# Designing a minibinder against a HicA family toxin

The target is a HicA family toxin from a type II toxin-antitoxin system of Prevotella intermedia. Its sequence, possibly one domain of the protein, is: MFAYMWHLCYLCIVDKTKEFFKFMKYNQLYKELRKAGCLLTQHGAEHDEWSNPSTGAKIRIPRHGSHEVKTGLLKKIYKVLLGQ

The site is largely helical and mixes hydrophobic side chains with lysines and glutamates. The starting design is a 75-residue minibinder: SQNERDQAAFHANVTKIVDAAKNGESLKTILKLIKDMKAQGFPPEMQKAATRMEEAAKKSKSNMMIFFALQEIFQ

Binder helix 1 runs along the target from Met5 to Phe20, while helix 4 meets target residues including Ile13, Phe21 and Tyr78. All structures and binding effects here are computed from models rather than measured.

Each variant is built on the best design so far and compared with it, and changes carry forward only where stated. Changes are always in the binder; three-letter residue names belong to the target unless marked otherwise.

1. Problem: What follows from changing glutamine 7 to isoleucine, phenylalanine 74 to leucine and glutamine 75 to isoleucine? Position 7 touches Met5, position 75 touches Tyr10, and the helix 4 phenylalanine lies against Trp6, Cys9, Tyr10 and Ile13. Solution: Predicted affinity decreases. All three positions keep their partners, so leucine may simply fill this hydrophobic patch less well than a ring.

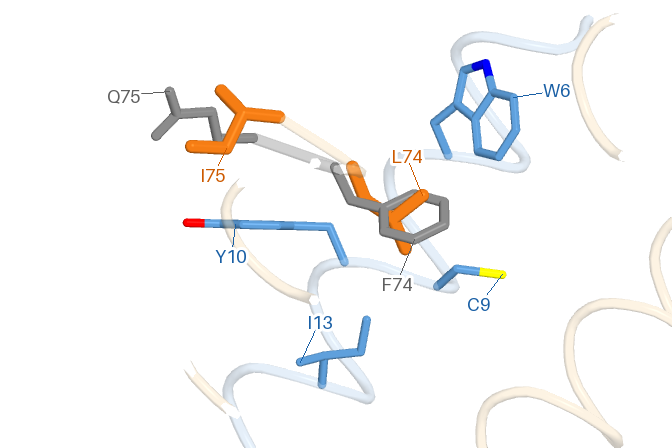
Phenylalanine 74 to leucine and glutamine 75 to isoleucine near Trp6 and Tyr10, with old side chains gray, new ones orange and target residues blue. Dashes in these pictures mark polar contacts in a single prediction; the text counts only contacts that most of the models share.

2. Problem: How does the design respond to glutamine 7 to lysine, methionine 64 to histidine and methionine 65 to glycine? The glutamine touches Met5; on helix 4, position 64 meets Phe21, Leu29 and Tyr78, and 65 meets Ala36. Solution: The changes are predicted to be tolerated. Lysine keeps Met5, and histidine trades Leu29 for Phe20, Met24 and Glu32, perhaps offsetting glycine's minimal contact.

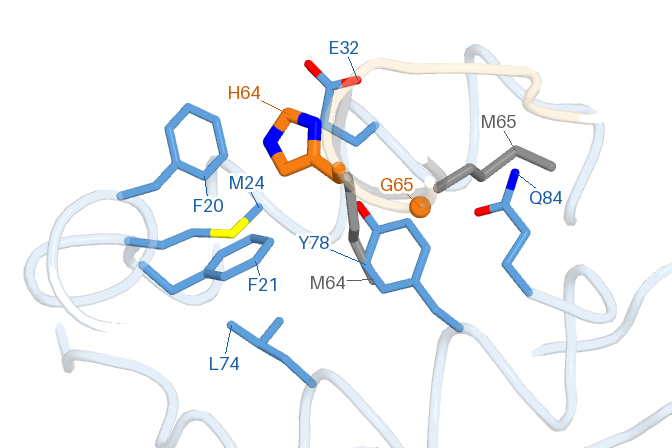
Methionine 64 to histidine and methionine 65 to glycine, with Phe21, Glu32 and Tyr78.

3. Problem: What about histidine 11 to tyrosine, lysine 59 to proline and phenylalanine 74 to leucine? The helix 1 histidine touches Leu8 and Cys9, the lysine has no lasting partner, and the phenylalanine covers the Tyr10 patch. Solution: This is a poorer predicted binder. Tyrosine adds Met5, but leucine loses Tyr10, and proline may disturb helix 3.

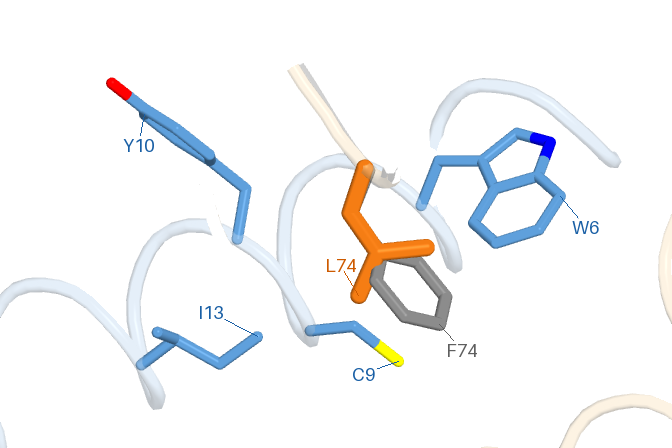
Phenylalanine 74 to leucine beside Trp6, Cys9, Tyr10 and Ile13.

4. Problem: What comes of glutamine 7 to glutamate, threonine 15 to phenylalanine and phenylalanine 67 to leucine? The first two touch Met5 and Cys12 respectively; the third, on helix 4, spans Lys16, Thr17 and Phe20. Solution: Predicted affinity is about unchanged. Leucine retains only Phe20, but glutamate hydrogen-bonds to the Phe2 backbone and the new phenylalanine reaches Lys16, so gains and losses may cancel.

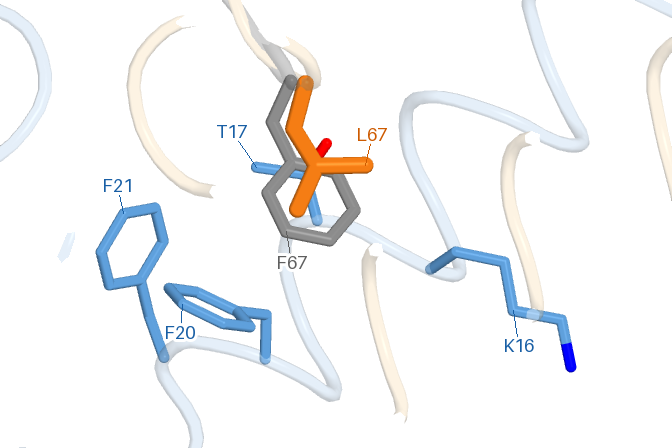
Phenylalanine 67 to leucine beside Lys16, Thr17 and Phe20.

5. Problem: What is the effect of threonine 29 to serine, asparagine 63 to histidine and phenylalanine 67 to methionine? The helix 2 threonine lacks a regular partner, the asparagine grazes Phe20 and Glu32, and the phenylalanine spans Lys16, Thr17 and Phe20. Solution: Predicted affinity increases, and all three changes carry forward. Histidine takes over Phe20, methionine keeps Lys16 and Thr17, and the backbone of binder Met64 gains a hydrogen bond to Glu32. The flexible side chain at 67 may let helix 4 settle more closely.

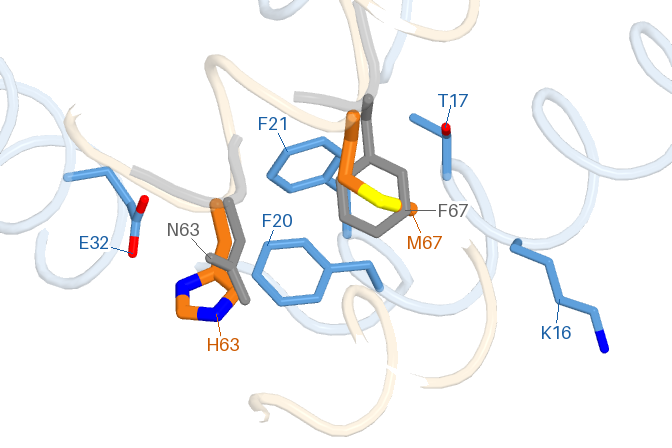
Phenylalanine 67 to methionine and asparagine 63 to histidine, with Thr17, Phe20 and Glu32.

6. Problem: How do glutamate 45 to isoleucine, methionine 64 to lysine and methionine 65 to lysine fare? The glutamate brushes Trp6, while the methionines cover a surface including Phe21, Leu29, Leu74, Tyr78 and Leu82. Solution: They are predicted to be severely damaging. No reliable bound arrangement emerges, plausibly because burying two charges against so hydrophobic a surface is costly.

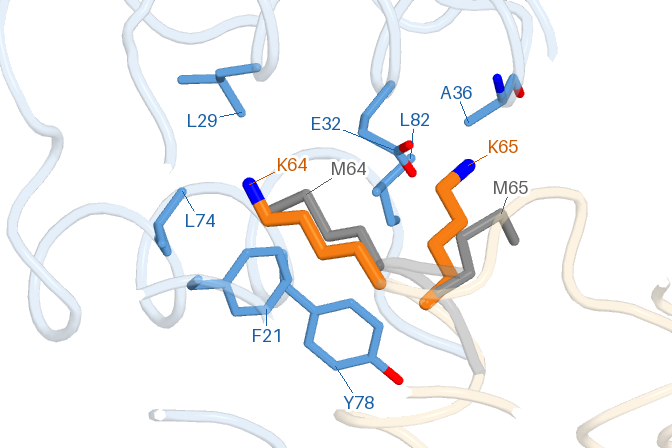
Methionines 64 and 65 to lysine, laid onto the earlier pose near Phe21, Leu74 and Leu82.

7. Problem: What happens with asparagine 3 to tyrosine, methionine 64 to leucine and glutamine 71 to histidine? The asparagine skims Phe2, the methionine lies among Phe21, Leu29, Leu74 and their neighbors, and the helix 4 glutamine touches Tyr10, Ile13 and Val14. Solution: This is a far better predicted binder and becomes the best design so far. Tyrosine rests on Phe2, leucine keeps only Glu32 and Leu74, and histidine meets Lys18 and Phe21 while hydrogen-bonding to Thr17. A ring that both packs and bonds may suit that mixed surface, though no change is tested alone.

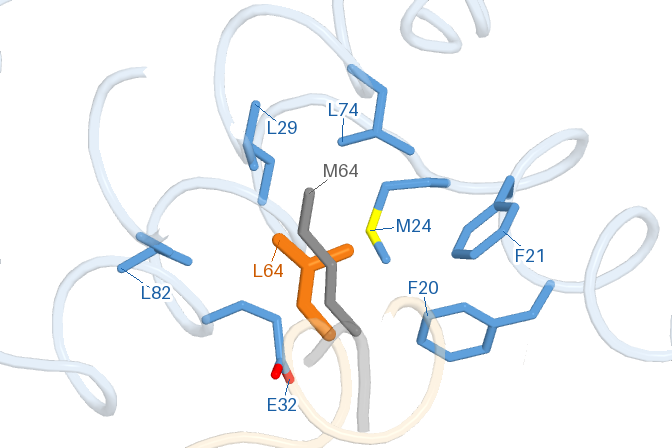
Methionine 64 to leucine among Phe21, Leu29, Glu32 and Leu74.

8. Problem: What results from isoleucine 34 to valine, glutamine 47 to methionine and leucine 70 to phenylalanine? They sit on helices 2, 3 and 4, and only the leucine even grazes the target, at Thr17. Solution: Predicted affinity decreases sharply. Phenylalanine only brushes Ile13, and helix 1 exchanges some partners. These contacts do not explain so large an effect.

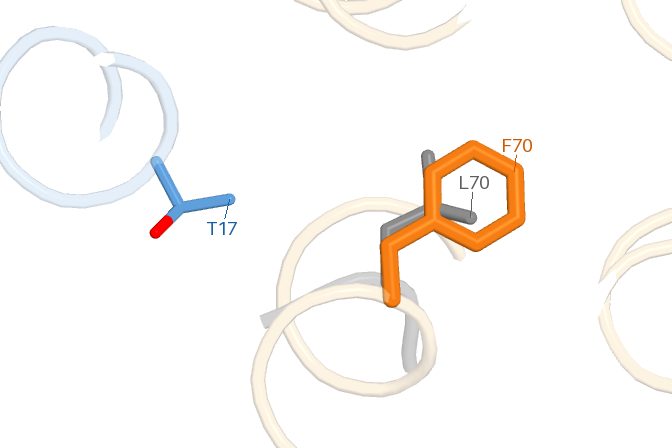
Leucine 70 to phenylalanine near Thr17.

9. Problem: What about alanine 49 to valine, phenylalanine 68 to tyrosine and leucine 70 to phenylalanine? Positions 49 and 70 skim Tyr10 and Thr17 respectively, while 68, on helix 4, lies against Phe21, Leu74, Lys75 and Tyr78. Solution: The set is predicted to be advantageous and carries forward. Tyrosine preserves the ring's contacts and adds a hydrogen bond to the Lys75 backbone. Its hydroxyl is a plausible contributor, although the other two changes, still marginal to the interface, could matter too.

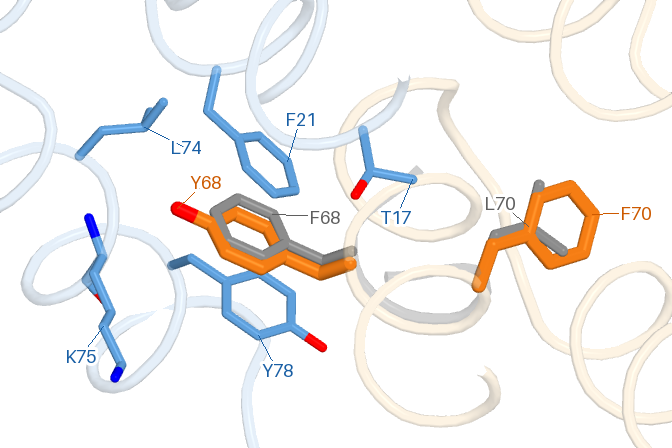
Phenylalanine 68 to tyrosine and leucine 70 to phenylalanine, with Thr17, Lys75 and Tyr78.

10. Problem: How does the complex respond to histidine 11 to glutamine, histidine 63 to phenylalanine and methionine 67 to tyrosine? Position 11 touches Cys9 and Ile13, 63 bonds through its backbone to Glu32, and 67 meets Thr17, Phe20 and Phe21. Solution: The changes are predicted to destabilize it greatly. The binder cannot be placed with confidence; two larger rings might crowd the surface around Phe20.

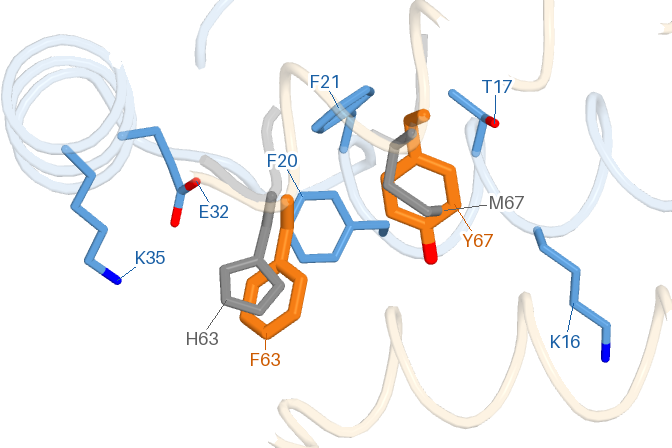
Methionine 67 to tyrosine and histidine 63 to phenylalanine, with Phe20, Phe21 and Glu32.

11. Problem: What follows from changing serine 62, leucine 64 and methionine 67 each to tyrosine? The loop serine touches Glu32 and Lys35, the leucine Glu32 and Leu74, and the methionine Thr17, Phe20 and Phe21. Solution: The variant is far inferior by the score. The binder shifts, with position 62 moving to Tyr78 and Leu82, and 64 losing Leu74 and its hydrogen bond to Glu32. Although 67 gains bonds to the target backbone, the rings together seem too bulky for the earlier fit.

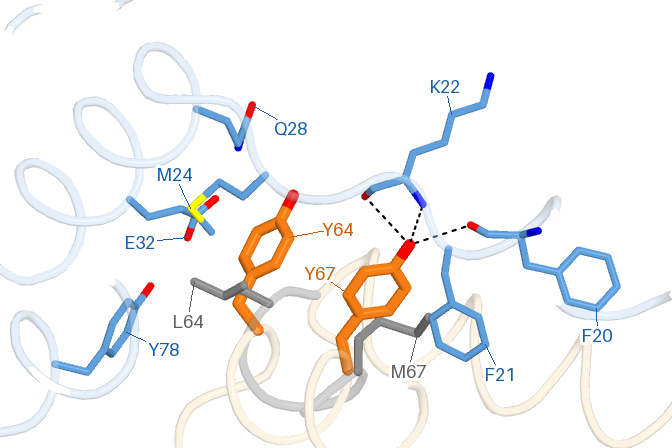
Leucine 64 and methionine 67 to tyrosine, with Phe21, Met24 and Glu32.

12. Problem: What comes of lysine 61 to arginine, histidine 63 to tryptophan and tyrosine 68 to glutamate? The lysine touches Ala36, the histidine's backbone bonds to Glu32, and the tyrosine meets Phe21, Leu74, Lys75 and Tyr78. Solution: Predicted affinity falls steeply. In a shifted pose, arginine bonds to the Ala36 backbone and tryptophan reaches Phe20, but glutamate finds no lasting partner. A short, charged side chain probably cannot replace the ring's packing.

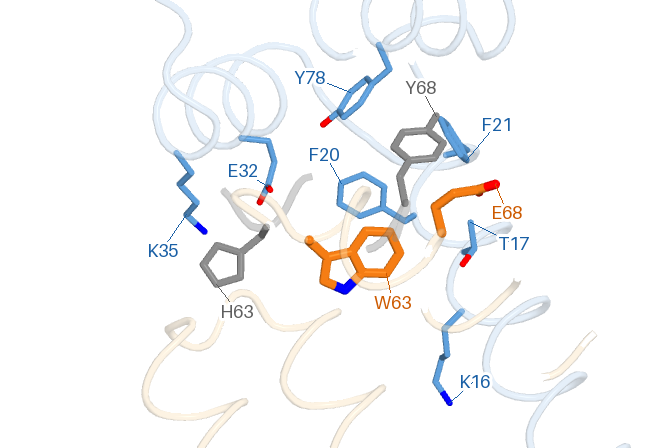
Histidine 63 to tryptophan and tyrosine 68 to glutamate, with Phe20, Phe21 and Tyr78.

13. Problem: How do tyrosine 3 to asparagine, leucine 64 to phenylalanine and tyrosine 68 to phenylalanine fare? Position 3 now lacks a regular contact, 64 touches Glu32 and Leu74, and 68 bonds to Lys75. Solution: They give a much poorer predicted binder. The ring at 64 reaches Phe21, Leu29, Tyr78 and Leu82, yet both phenylalanines miss Leu74 and the Lys75 bond disappears. Those particular contacts may matter more than broad coverage.

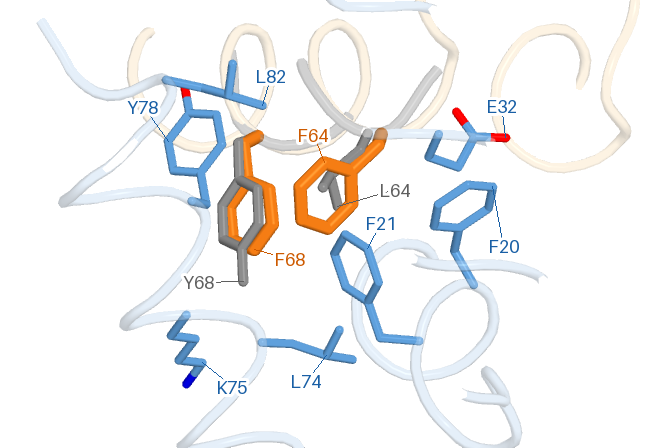
Leucine 64 and tyrosine 68 to phenylalanine, with Leu74, Lys75 and Tyr78.

14. Problem: What is the effect of tyrosine 3 to leucine, lysine 22 to tyrosine and serine 62 to lysine? Position 3 has no settled partner, the helix 1 lysine touches Phe20 and forms a salt bridge with Glu19, and the serine meets Glu32 and Lys35. Solution: The combination is predicted to be very damaging, and its placement is uncertain. Removing the salt bridge and putting a positive charge beside Lys35 could both contribute.

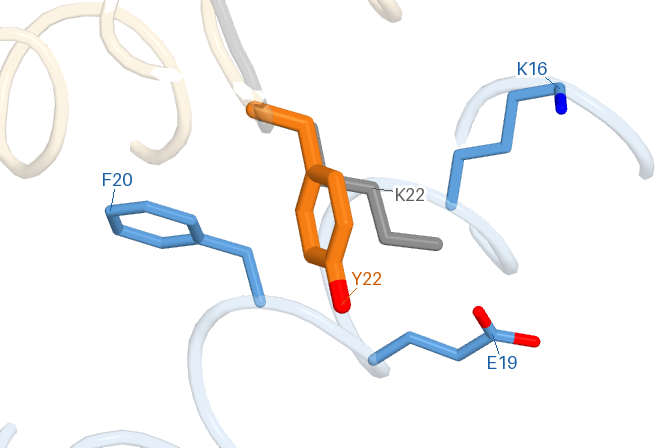
Lysine 22 to tyrosine, laid onto the earlier pose near Lys16, Glu19 and Phe20.

15. Problem: What happens with histidine 11 to methionine, valine 18 to tyrosine and serine 62 to alanine? The histidine touches Cys9 and Ile13, the valine Lys16, and the serine Glu32 and Lys35. Solution: By the score, this variant is greatly inferior. Methionine keeps only Cys9, tyrosine trades Lys16 for Ile13, and alanine adds Ala36. Binder His71 also loses its bond to Thr17, suggesting a disturbance that spreads across the interface.

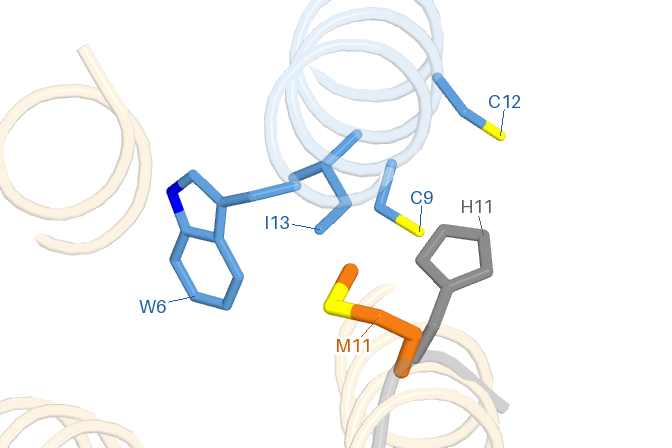
Histidine 11 to methionine beside Trp6, Cys9 and Ile13.

16. Problem: What results from valine 14 to isoleucine, leucine 64 to alanine and phenylalanine 74 to leucine? The valine rests on Ile13, the leucine on Glu32 and Leu74, and the phenylalanine on Tyr10 and Ile13. Solution: A large decrease in affinity is predicted, with no dependable pose. Smaller side chains probably remove hydrophobic support from both ends of helix 4.

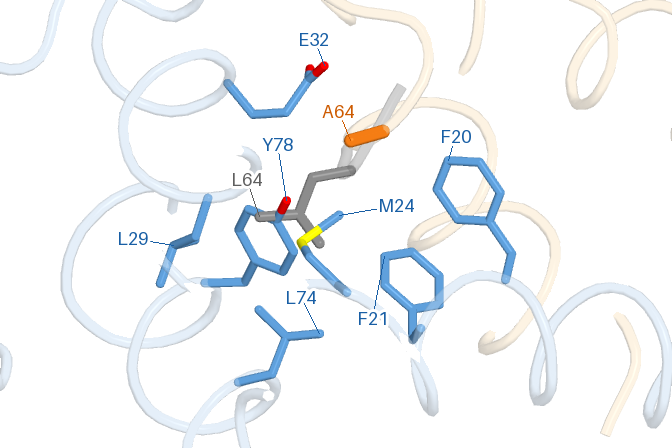
Leucine 64 to alanine among Phe21, Glu32 and Leu74.

17. Problem: What about lysine 61 to tyrosine, serine 62 to leucine and tyrosine 68 to alanine? The two loop residues cover Glu32, Lys35 and Ala36, and the tyrosine meets Phe21, Leu74, Lys75 and Tyr78. Solution: These changes are predicted to destabilize the complex severely. No convincing arrangement is found. Alanine offers neither ring nor hydroxyl, a likely cost, and the altered loop may add to it.

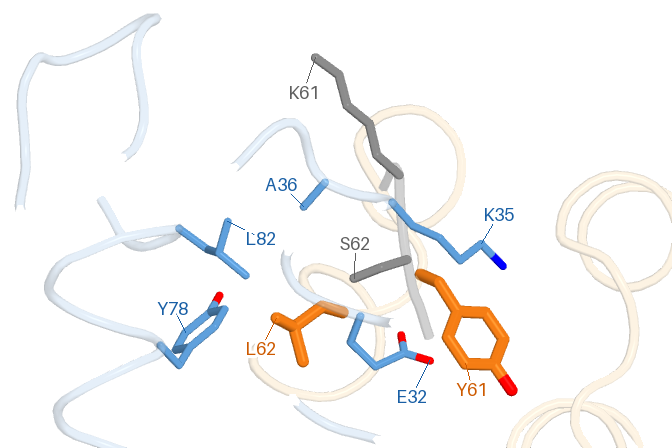
Serine 62 to leucine and lysine 61 to tyrosine, laid onto the earlier pose near Glu32, Lys35 and Ala36.

18. Problem: How does the design respond to leucine 64 to methionine, tyrosine 68 to methionine and histidine 71 to glutamine? The first two share Leu74, the tyrosine bonds to Lys75, and the histidine meets Thr17, Lys18 and Phe21. Solution: It becomes a far poorer predicted binder. Neither methionine holds Leu74 or Lys75, and glutamine turns toward Ile13 and Val14. The bonds to Glu32 and Thr17 survive, so they appear insufficient without the surrounding contacts.

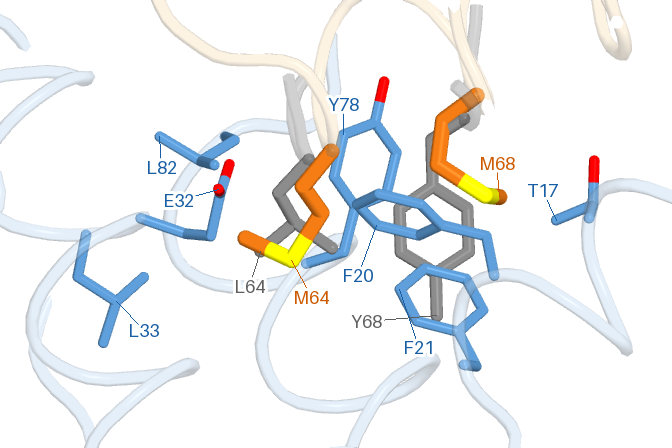
Leucine 64 and tyrosine 68 to methionine, with Phe21, Glu32 and Tyr78.

19. Problem: What follows from histidine 11 to leucine, threonine 15 to tryptophan and alanine 21 to serine, all on helix 1? The histidine touches Cys9 and Ile13, the threonine grazes Ile13 and Lys16, and the alanine has no regular partner. Solution: Predicted affinity decreases greatly. Leucine meets Trp6, Cys9 and Tyr10, and tryptophan covers Cys12, Ile13 and Lys16. This added packing leaves the loss unexplained.

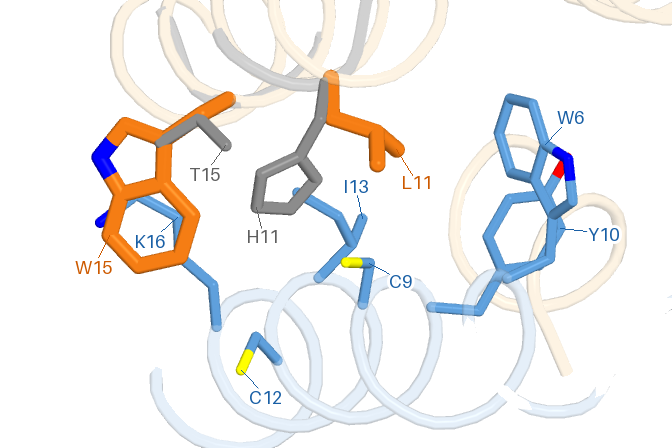
Histidine 11 to leucine and threonine 15 to tryptophan, with Cys9, Ile13 and Lys16.

The best design overall is variant 9, which also carries the changes from variants 5 and 7 and is a far better predicted binder than the start. Its sequence is: SQYERDQAAFHANVTKIVDAAKNGESLKSILKLIKDMKAQGFPPEMQKVATRMEEAAKKSKSHLMIMYAFHEIFQ

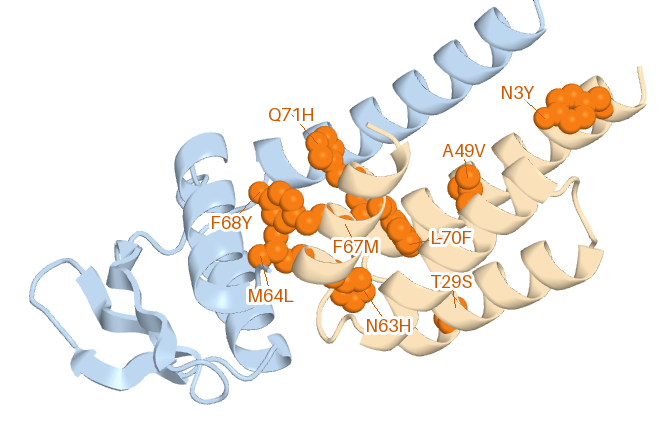
The final complex, with the target pale blue, the binder pale orange and side chains that differ from the start as orange spheres.

The predictions favor a binder whose helix 4 combines hydrophobic packing with well-placed hydrogen bonds. That means leucine at 64 against Leu74, backbone bonds from 63 and 64 to Glu32, and flexible methionine at 67 beside Phe20 and Phe21. Further along, they favor tyrosine at 68 bonding to the Lys75 backbone, histidine at 71 bonding to Thr17, and phenylalanine at 74 over Tyr10 and Ile13. On helix 1, the favored design keeps phenylalanine 10 on Trp6, histidine 11 on Cys9 and Ile13, and salt bridges from aspartate 19 to Lys16 and lysine 22 to Glu19.

The predictions disfavor variants with paired lysines at 64 and 65, tyrosine at 67, a nonaromatic residue at 68 or leucine at 74, as well as every tested replacement of binder His11 or Ser62. Because the changes come in groups, each preference is an inference, but together they suggest that preserving this particular fit matters more than adding bulk.